Designing a minibinder against an OmpA-like domain

The target is an OmpA-like domain-containing protein from Pseudomonadota.

Target sequence: MLPQKINFSADALFDFDKAALKPAGKAMLDELTRLLQGANYEVILAIGHTDRIGSAAYNQRLSVRRAEAVKKYLTEKGIPPNRVYADGKGKTQPLTKPSDCKSRQSRRLLIACLQPDRRVDIEVTGTK

Starting binder sequence: QKSESELNLLLVQIRLFLVYVEAYMEEFKELYKKGDYKEAEELEEEDEGIMAFLKKSIEEAAQ

Co-folded model of the target and the binder:
């Protein structure tokens, strides 16, 4: 069975350093909830991730708050609360490698390069 | 009662991409109409990274 993992850009879901959903983020989660209601699933896990900039403790807290905001929104849209879970991994699970984003140019270019790490992953289990 | 359909990851990713594009275009249009050009420029810069991320997600789901 192929992995049932859906990656959401945190930049699309939230403003910088925040856990409140943007209109585009809500629109994407609305579509996800419609698609999930047509699917056979048991559990949904929302996992927050950050880039490596900043402290581990700060990033851990931000990633948890972001995942919880996603869970809250999904349950408000009709997903049963006992089938949705939220977790945060801070900066511990990057998609970029330390060698990928060696910018000699500017911090702005570094932040842009690290964008793939800024995400919320939705894992859907129990599909057939 | 559970549906028997399996979640189609490629379809999901394509639909999420289309929804994002529509929402982005609407937000950009509203900012521009209000004369909030600095904010519109910032949104456009952010969109470049998000679009690349979404296209890669579709590409991965197609494999």
């Amino acid at each position: 069975m192929l992995p049932q993992k859906i990656n959401f850009s945190a930049d699309a879901l939230f403003d910088f350093d925040k856990a409140a959903l943007k209109p585009a983020g809500k629109a994407m989660l609305d579509e996800l909830t419609r698609l999930l209601q047509g699917a056979n699933y048991e559990v949904i896990l929302a996992i927050g991730h950050t880039d490596r900039i900043g402290s581990a403790a700060y990033n851990q807290r931000l990633s948890v708050r972001r995942a919880e905001a996603v869970k809250k929104y999904l349950t408000e849209k009709g997903i049963p609360p006992n089938r949705v879970y939220a977790d945060g991994k801070g900066k511990t699970q990057p998609l970029t490698k330390p060698s990928d984003c060696k910018s000699r140019q500017s911090r702005r270019l570094l932040i842009a390069c690290l964008q793939p790490d800024r995400r919320v992953d939705i894992e859907v289990t129990g599909t057939k | 009662q559970k549906s028997e359909s399996e979640l189609n990851l490629l379809l999901v990713q394509i639909r999420l991409f289309l929804v994002y594009v529509e929402a982005y275009m609407e937000e950009f249009k509203e900012l521009y109409k209000k004369g909030d050009y600095k904010e519109a420029e910032e949104l456009e810069e952010e969109d470049e990274g998000i679009m690349a991320f979404l296209k890669k997600s579709i590409e991965e789901a197609a494999q």

Every structure and binding outcome here is a computed prediction, not a laboratory measurement.

Step 1. Q: What does Ser5Asp do near the start of the binder's first helix? A: It ranks far lower than the starting design, which remains the baseline. Ser5 makes a backbone-to-backbone hydrogen bond with target Asn40, whereas the variant cannot be placed reliably. Aspartate has the same backbone atoms, so that bond alone does not explain the drop.

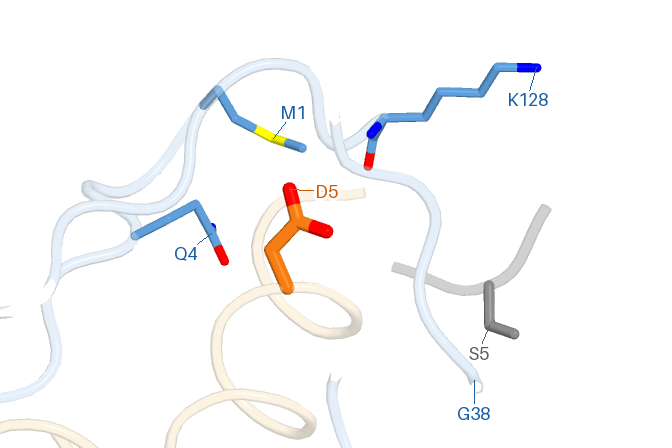
Ser5Asp laid onto the earlier pose, with the old side chain gray, the new one orange, and target Met1, Gln4, Gly38 and Lys128 blue. Each close-up shows one of several predicted models, with close polar atoms joined by dashes; some don't hold up in repeat predictions, and the text doesn't count them.

Step 2. Q: How does Tyr20Asp fare, farther along that helix? A: It is predicted to weaken binding greatly. Tyrosine rests against target Ala12, Ala24 and Met28, and with aspartate no convincing complex forms. A short, charged side chain probably suits this nonpolar patch poorly.

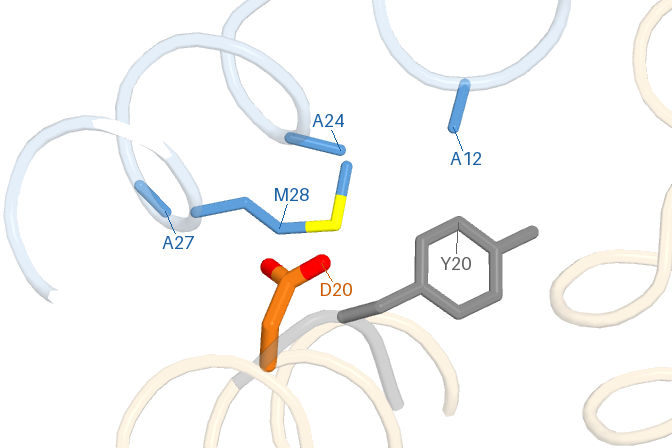
Tyr20Asp laid onto the earlier pose, with target Ala12, Ala24, Ala27 and Met28.

Step 3. Q: What about Asn8Phe + Val12Ile + Gln13Asn + Ala23Val, all in the first helix? A: The combination ranks higher and becomes the baseline. Binder Phe8 meets target Leu35 and Ala39, where asparagine had no lasting contact, and Ile12 adds target Leu32 to Ile6 and Leu35. Binder position 13 stays marginal, Val23 keeps the contact with target Ala24, and binder Leu7 leaves target Leu35, Leu36 and Ala39. Better hydrophobic packing is plausible, but no single substitution can take the credit.

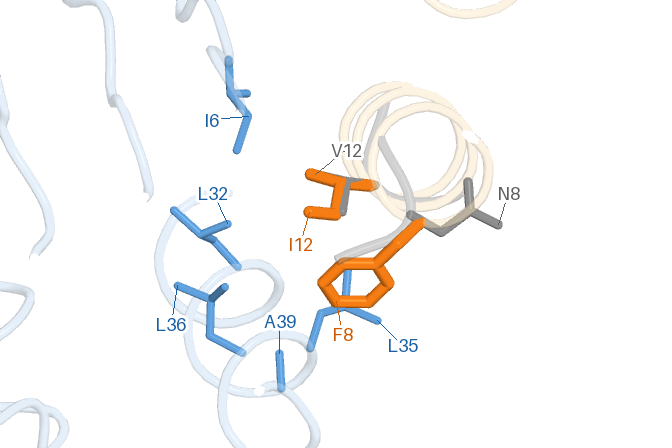
Val12Ile and Asn8Phe, with target Ile6, Leu32, Leu35, Leu36 and Ala39.

Step 4. Q: What happens when Tyr20Phe removes a hydroxyl? A: The design ranks lower. Both rings touch target Ala12, Ala24 and Met28, so the contacts leave the preference for tyrosine unexplained.

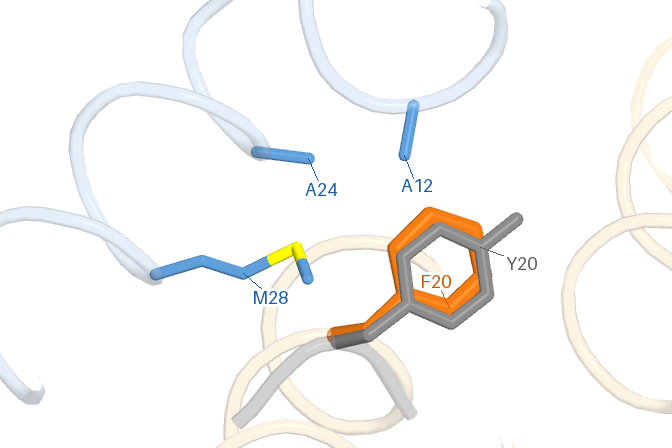
Tyr20Phe beside target Ala12, Ala24 and Met28.

Step 5. Q: And Leu16Asn, midway along the first helix? A: Predicted binding weakens sharply. Leucine sits against target Phe8 and Met28, while the variant finds no dependable placement. Burying a polar amide among those hydrophobic side chains is probably costly.

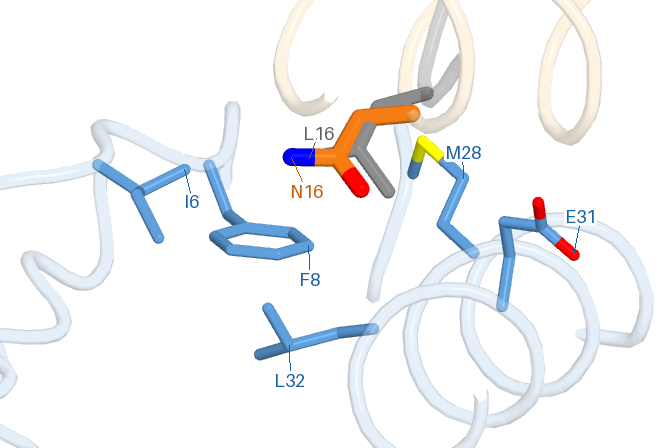
Leu16Asn laid onto the earlier pose, with target Ile6, Phe8, Met28 and Leu32.

Step 6. Q: What follows when Phe8Tyr adds a hydroxyl to the binder? A: It ranks far lower. The ring still meets target Leu35 and gains a hydrogen bond to its backbone, but loses target Ala39. Accommodating the hydroxyl may spoil the ring's fit by more than the bond repays.

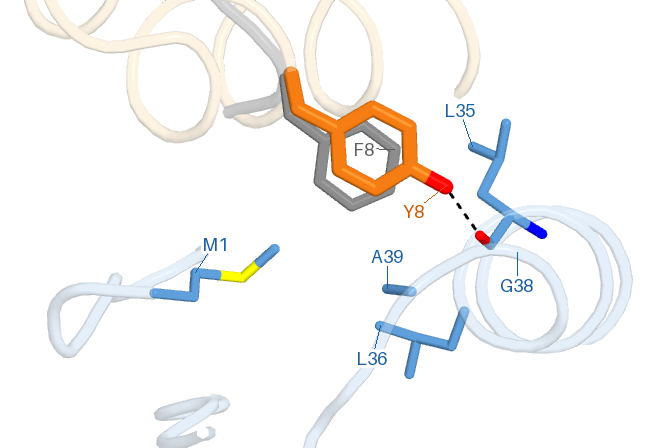
Binder Phe8Tyr, with target Met1, Leu35, Leu36 and Ala39.

Step 7. Q: In the second helix, what does Ser57Asn do? A: It is predicted to strengthen binding and is carried forward. Serine only grazes target Asn7, whereas the longer asparagine hydrogen-bonds to its backbone, a likely source of the gain. Binder Phe8 also picks up target Met1.

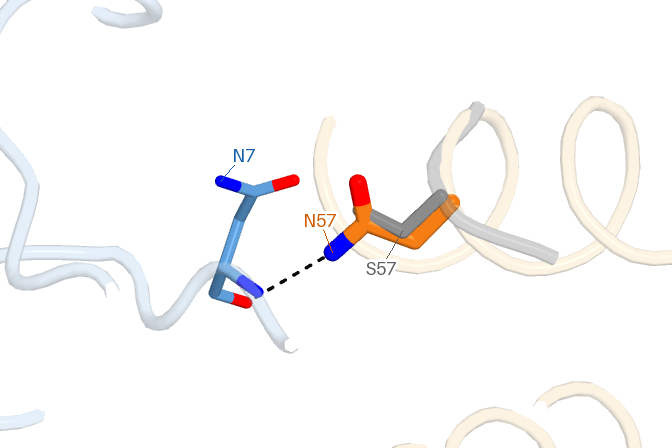
Ser57Asn beside target Asn7.

Step 8. Q: How does Asn13Tyr, in the first helix, compare? A: It ranks about level and is not kept. Asparagine brushes target Ile6, while tyrosine lies against it and hydrogen-bonds with target Asn7, including its backbone. Other contacts come and go, and losing the bond from binder Ser5 to the backbone of target Leu2 may help offset the gains.

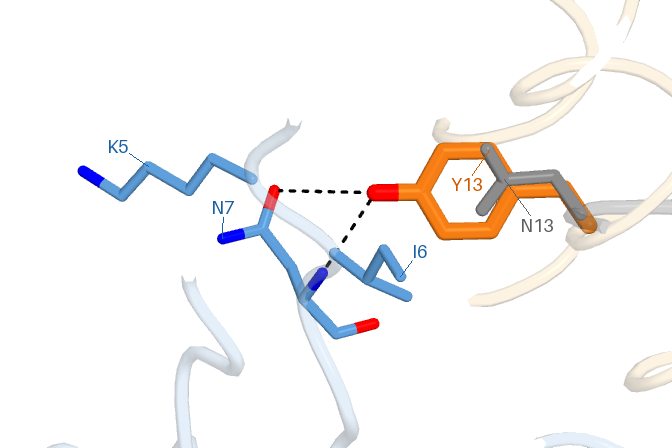
Asn13Tyr, with target Lys5, Ile6 and Asn7.

Step 9. Q: What comes of Leu16Ile + Val19Lys + Glu45Tyr + Phe53Ser, spanning both helices? A: Together they rank far lower. Ile16 retains target Phe8 and Met28, but Lys19 keeps only target Ala27, losing Met28 and Glu31. Tyr45 trades a salt bridge with target Arg108 for packing, and Ser53 gives up a broad aromatic contact, merely skimming target Gln115. Any of these losses could contribute.

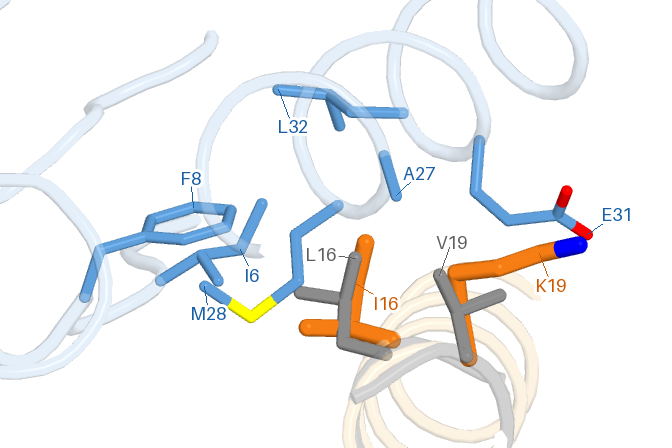
Leu16Ile and Val19Lys, with target Phe8, Ala27, Met28 and Glu31.

Step 10. Q: What does Glu27Tyr do late in the first helix? A: Predicted binding is essentially unchanged, and the baseline stands. Glutamate scarcely reaches target Pro23 and tyrosine holds no steady contact, suggesting that this position lies outside the working interface.

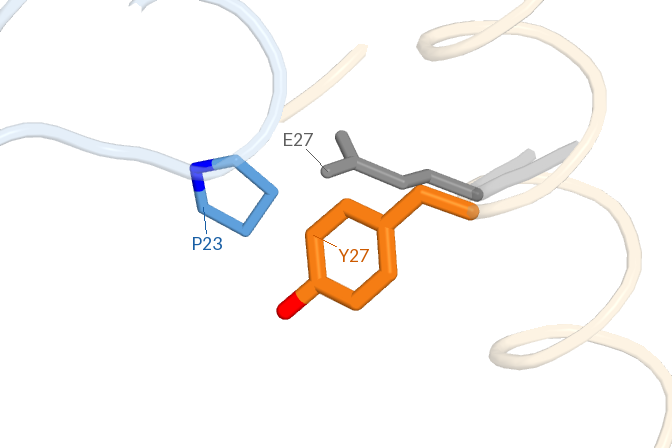
Glu27Tyr, with target Pro23.

Step 11. Q: How about Glu4Gln + Ile12Tyr + Ile50Lys + Phe53Leu, two in each helix? A: This set ranks far lower. In the baseline, Glu4 touches target Met1, Ile12 meets target Pro3, Ile6 and Leu35, Ile50 meets target Asp11 and Ala12, and Phe53 covers a patch around target Phe8. The variant has no reliable bound arrangement. Crowding at binder position 12, charge at 50 or the missing ring at 53 might be responsible, but their effects cannot be separated.

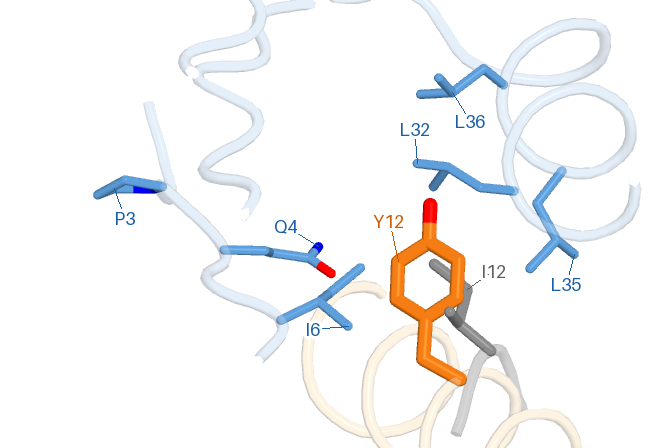
Ile12Tyr, with target Pro3, Ile6, Leu32 and Leu35.

Step 12. Q: Where does Tyr20Asn, with its neutral amide, land? A: It ranks far lower. The ring's contacts with target Ala12, Ala24 and Met28 give way to an uncertain placement. Since aspartate behaves similarly, losing the large ring probably matters whatever the charge.

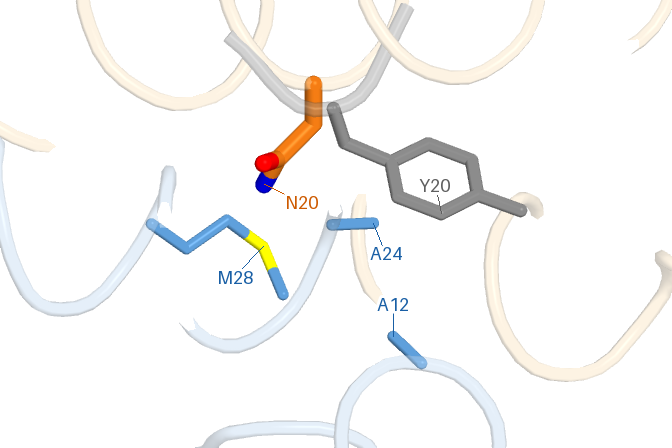
Tyr20Asn laid onto the earlier pose, with target Ala12, Ala24 and Met28.

Step 13. Q: What is the effect of Val19Met in the first helix? A: It is predicted to weaken binding substantially. Valine touches target Ala27, Met28 and Glu31; methionine loses Met28, and contacts with the target's N-terminus also disappear. A compact, branched side chain seems to fit better than a long, flexible one.

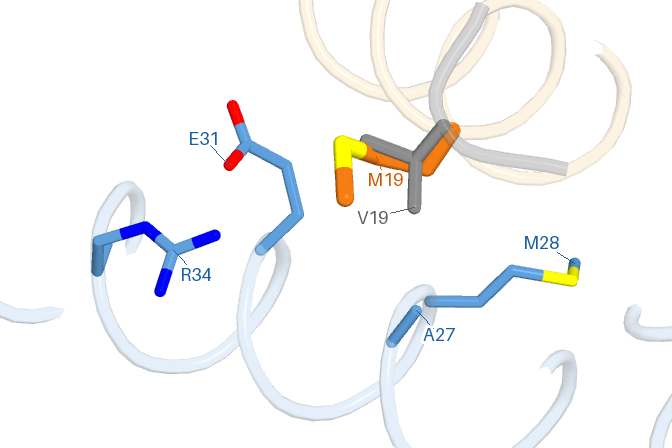
Val19Met, with target Ala27, Met28, Glu31 and Arg34.

Step 14. Q: What if Leu16Ala shortens that side chain to a methyl group? A: The variant ranks far lower. Alanine keeps target Met28 but no longer reaches target Phe8, probably leaving a cavity. Contacts made by binder Ser5 and Phe8 also rearrange.

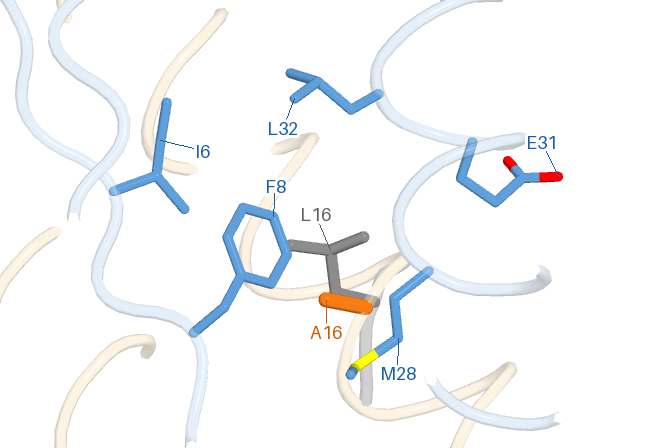
Leu16Ala, with target Ile6, Phe8, Met28 and Leu32.

Step 15. Q: And if Leu16Phe enlarges it? A: That also ranks far lower. The ring adds target Ile6 and Glu31 to Phe8 and Met28, but binder Arg15 loses its packing against target Glu31 and Leu35. The extra bulk may disturb its neighbor's fit.

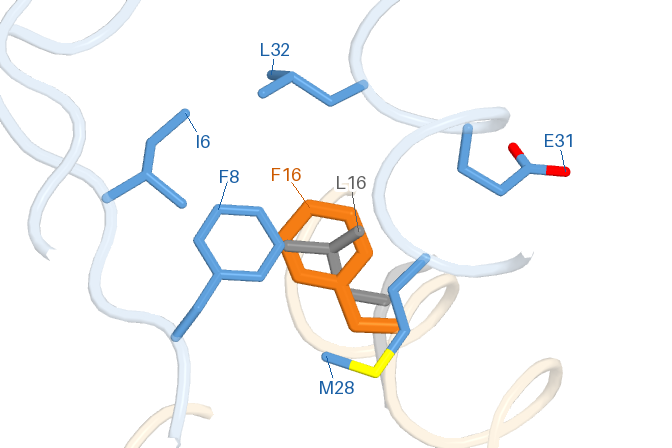
Leu16Phe, with target Ile6, Phe8, Met28 and Glu31.

Step 16. Q: How does Leu16Tyr fare? A: Predicted binding weakens greatly. Leucine's packing with target Phe8 and Met28 is replaced by no credible docking at all. Tyrosine brings both bulk and a polar group to a site that appears to need leucine's shape and hydrophobicity.

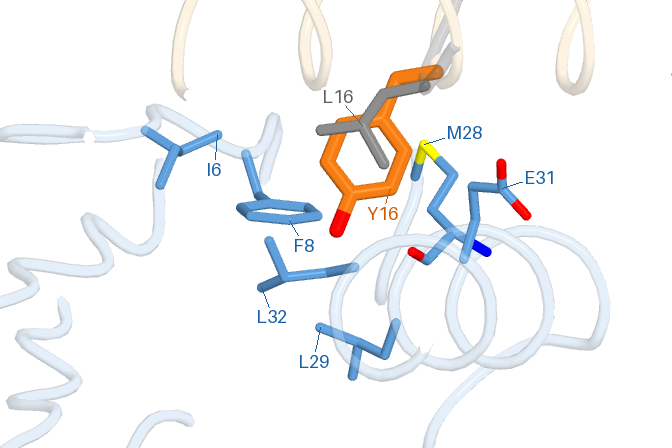
Leu16Tyr laid onto the earlier pose, with target Phe8, Met28, Leu29 and Leu32.

Step 17. Q: What does Phe53Tyr do in the second helix? A: It ranks lower. Phenylalanine covers target Asn7, Phe8, Ser9, Gln115 and Pro116, while tyrosine loses Asn7 and Phe8. The ring may shift to make room for its hydroxyl.

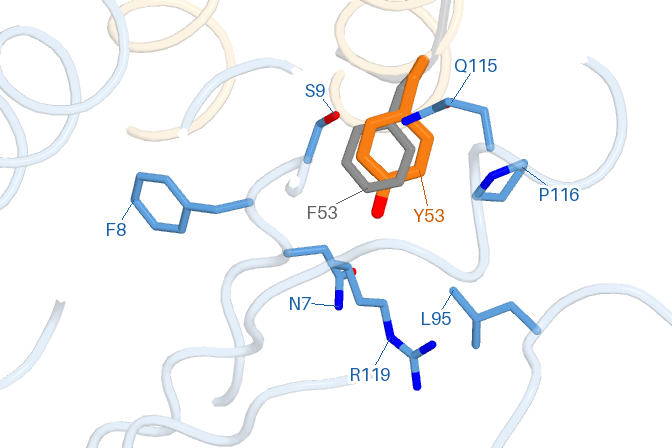
Phe53Tyr, with target Asn7, Phe8, Ser9, Gln115 and Pro116.

Step 18. Q: What about Leu9Ala + Asn13His + Arg15Leu + Asn57Lys, across both helices? A: The combination ranks far lower. In the baseline, Leu9 touches target Pro3, Asn13 grazes target Ile6, Arg15 forms a salt bridge with target Glu31, and Asn57 bonds to the backbone of target Asn7. The variant cannot be positioned with confidence. Removing those polar pairings may matter, though no substitution is tested alone.

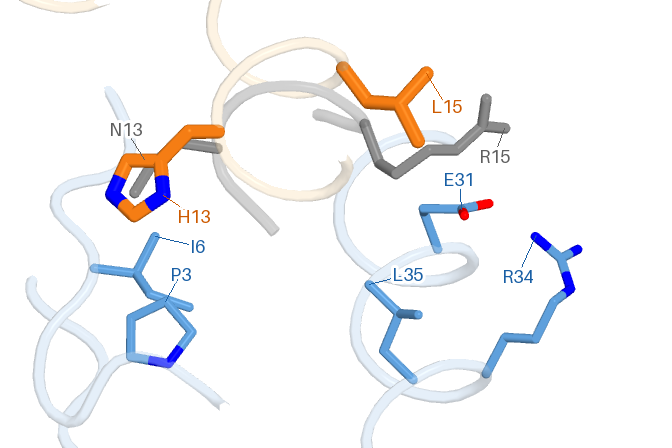
Arg15Leu and Asn13His, with target Ile6, Glu31, Arg34 and Leu35.

Step 19. Q: What happens with Asp47Ala in the second helix? A: It ranks higher and becomes the baseline. Neither side chain makes a steady target contact, but binder Leu54 now rests against target Met28. Alanine favors helices and removes a charge, so it may help the binder settle, though direct contacts cannot explain the gain.

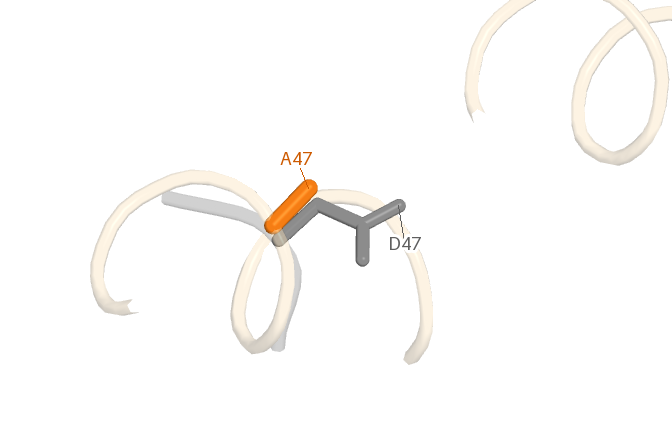
Asp47Ala, with no target residue close enough to be drawn.

The best design carries Asn8Phe + Val12Ile + Gln13Asn + Ala23Val + Asp47Ala + Ser57Asn. It ranks far higher than the start, and its interface is predicted with confidence.

Final binder sequence: QKSESELFLLLINIRLFLVYVEVYMEEFKELYKKGDYKEAEELEEEAEGIMAFLKKNIEEAAQ

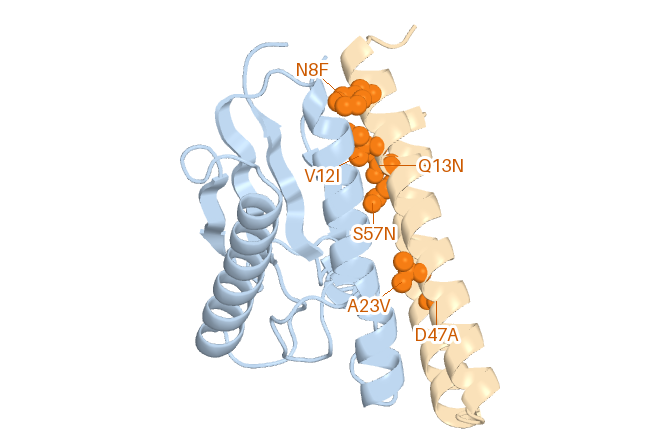
The final complex, with the target pale blue, the binder pale orange, and side chains that differ from the start as orange spheres.

The predictions favor a closely fitted hydrophobic face on the binder's first helix: Phe8 and Ile12 against target Leu35, Leu16 against target Phe8 and Met28, compact Val19 against target Ala27 and Met28, and Tyr20 and Val23 around target Ala24. On the second helix, they favor Phe53 across target Asn7 to Ser9, Gln115 and Pro116, supported by binder Ile50 and Leu54, with alanine rather than aspartate at 47. Binder Asn57 bonds to the target backbone, while binder Arg15, Glu45 and Glu46 pair with target Glu31, Arg108 and Lys22, respectively.

In the binder, the predictions argue against aspartate at 5, a hydroxyl on the rings at 8 or 53, smaller, polar or aromatic replacements at 16, methionine at 19, and losing either the ring or the hydroxyl at 20. On this target, shape appears to count for more than simply adding contacts.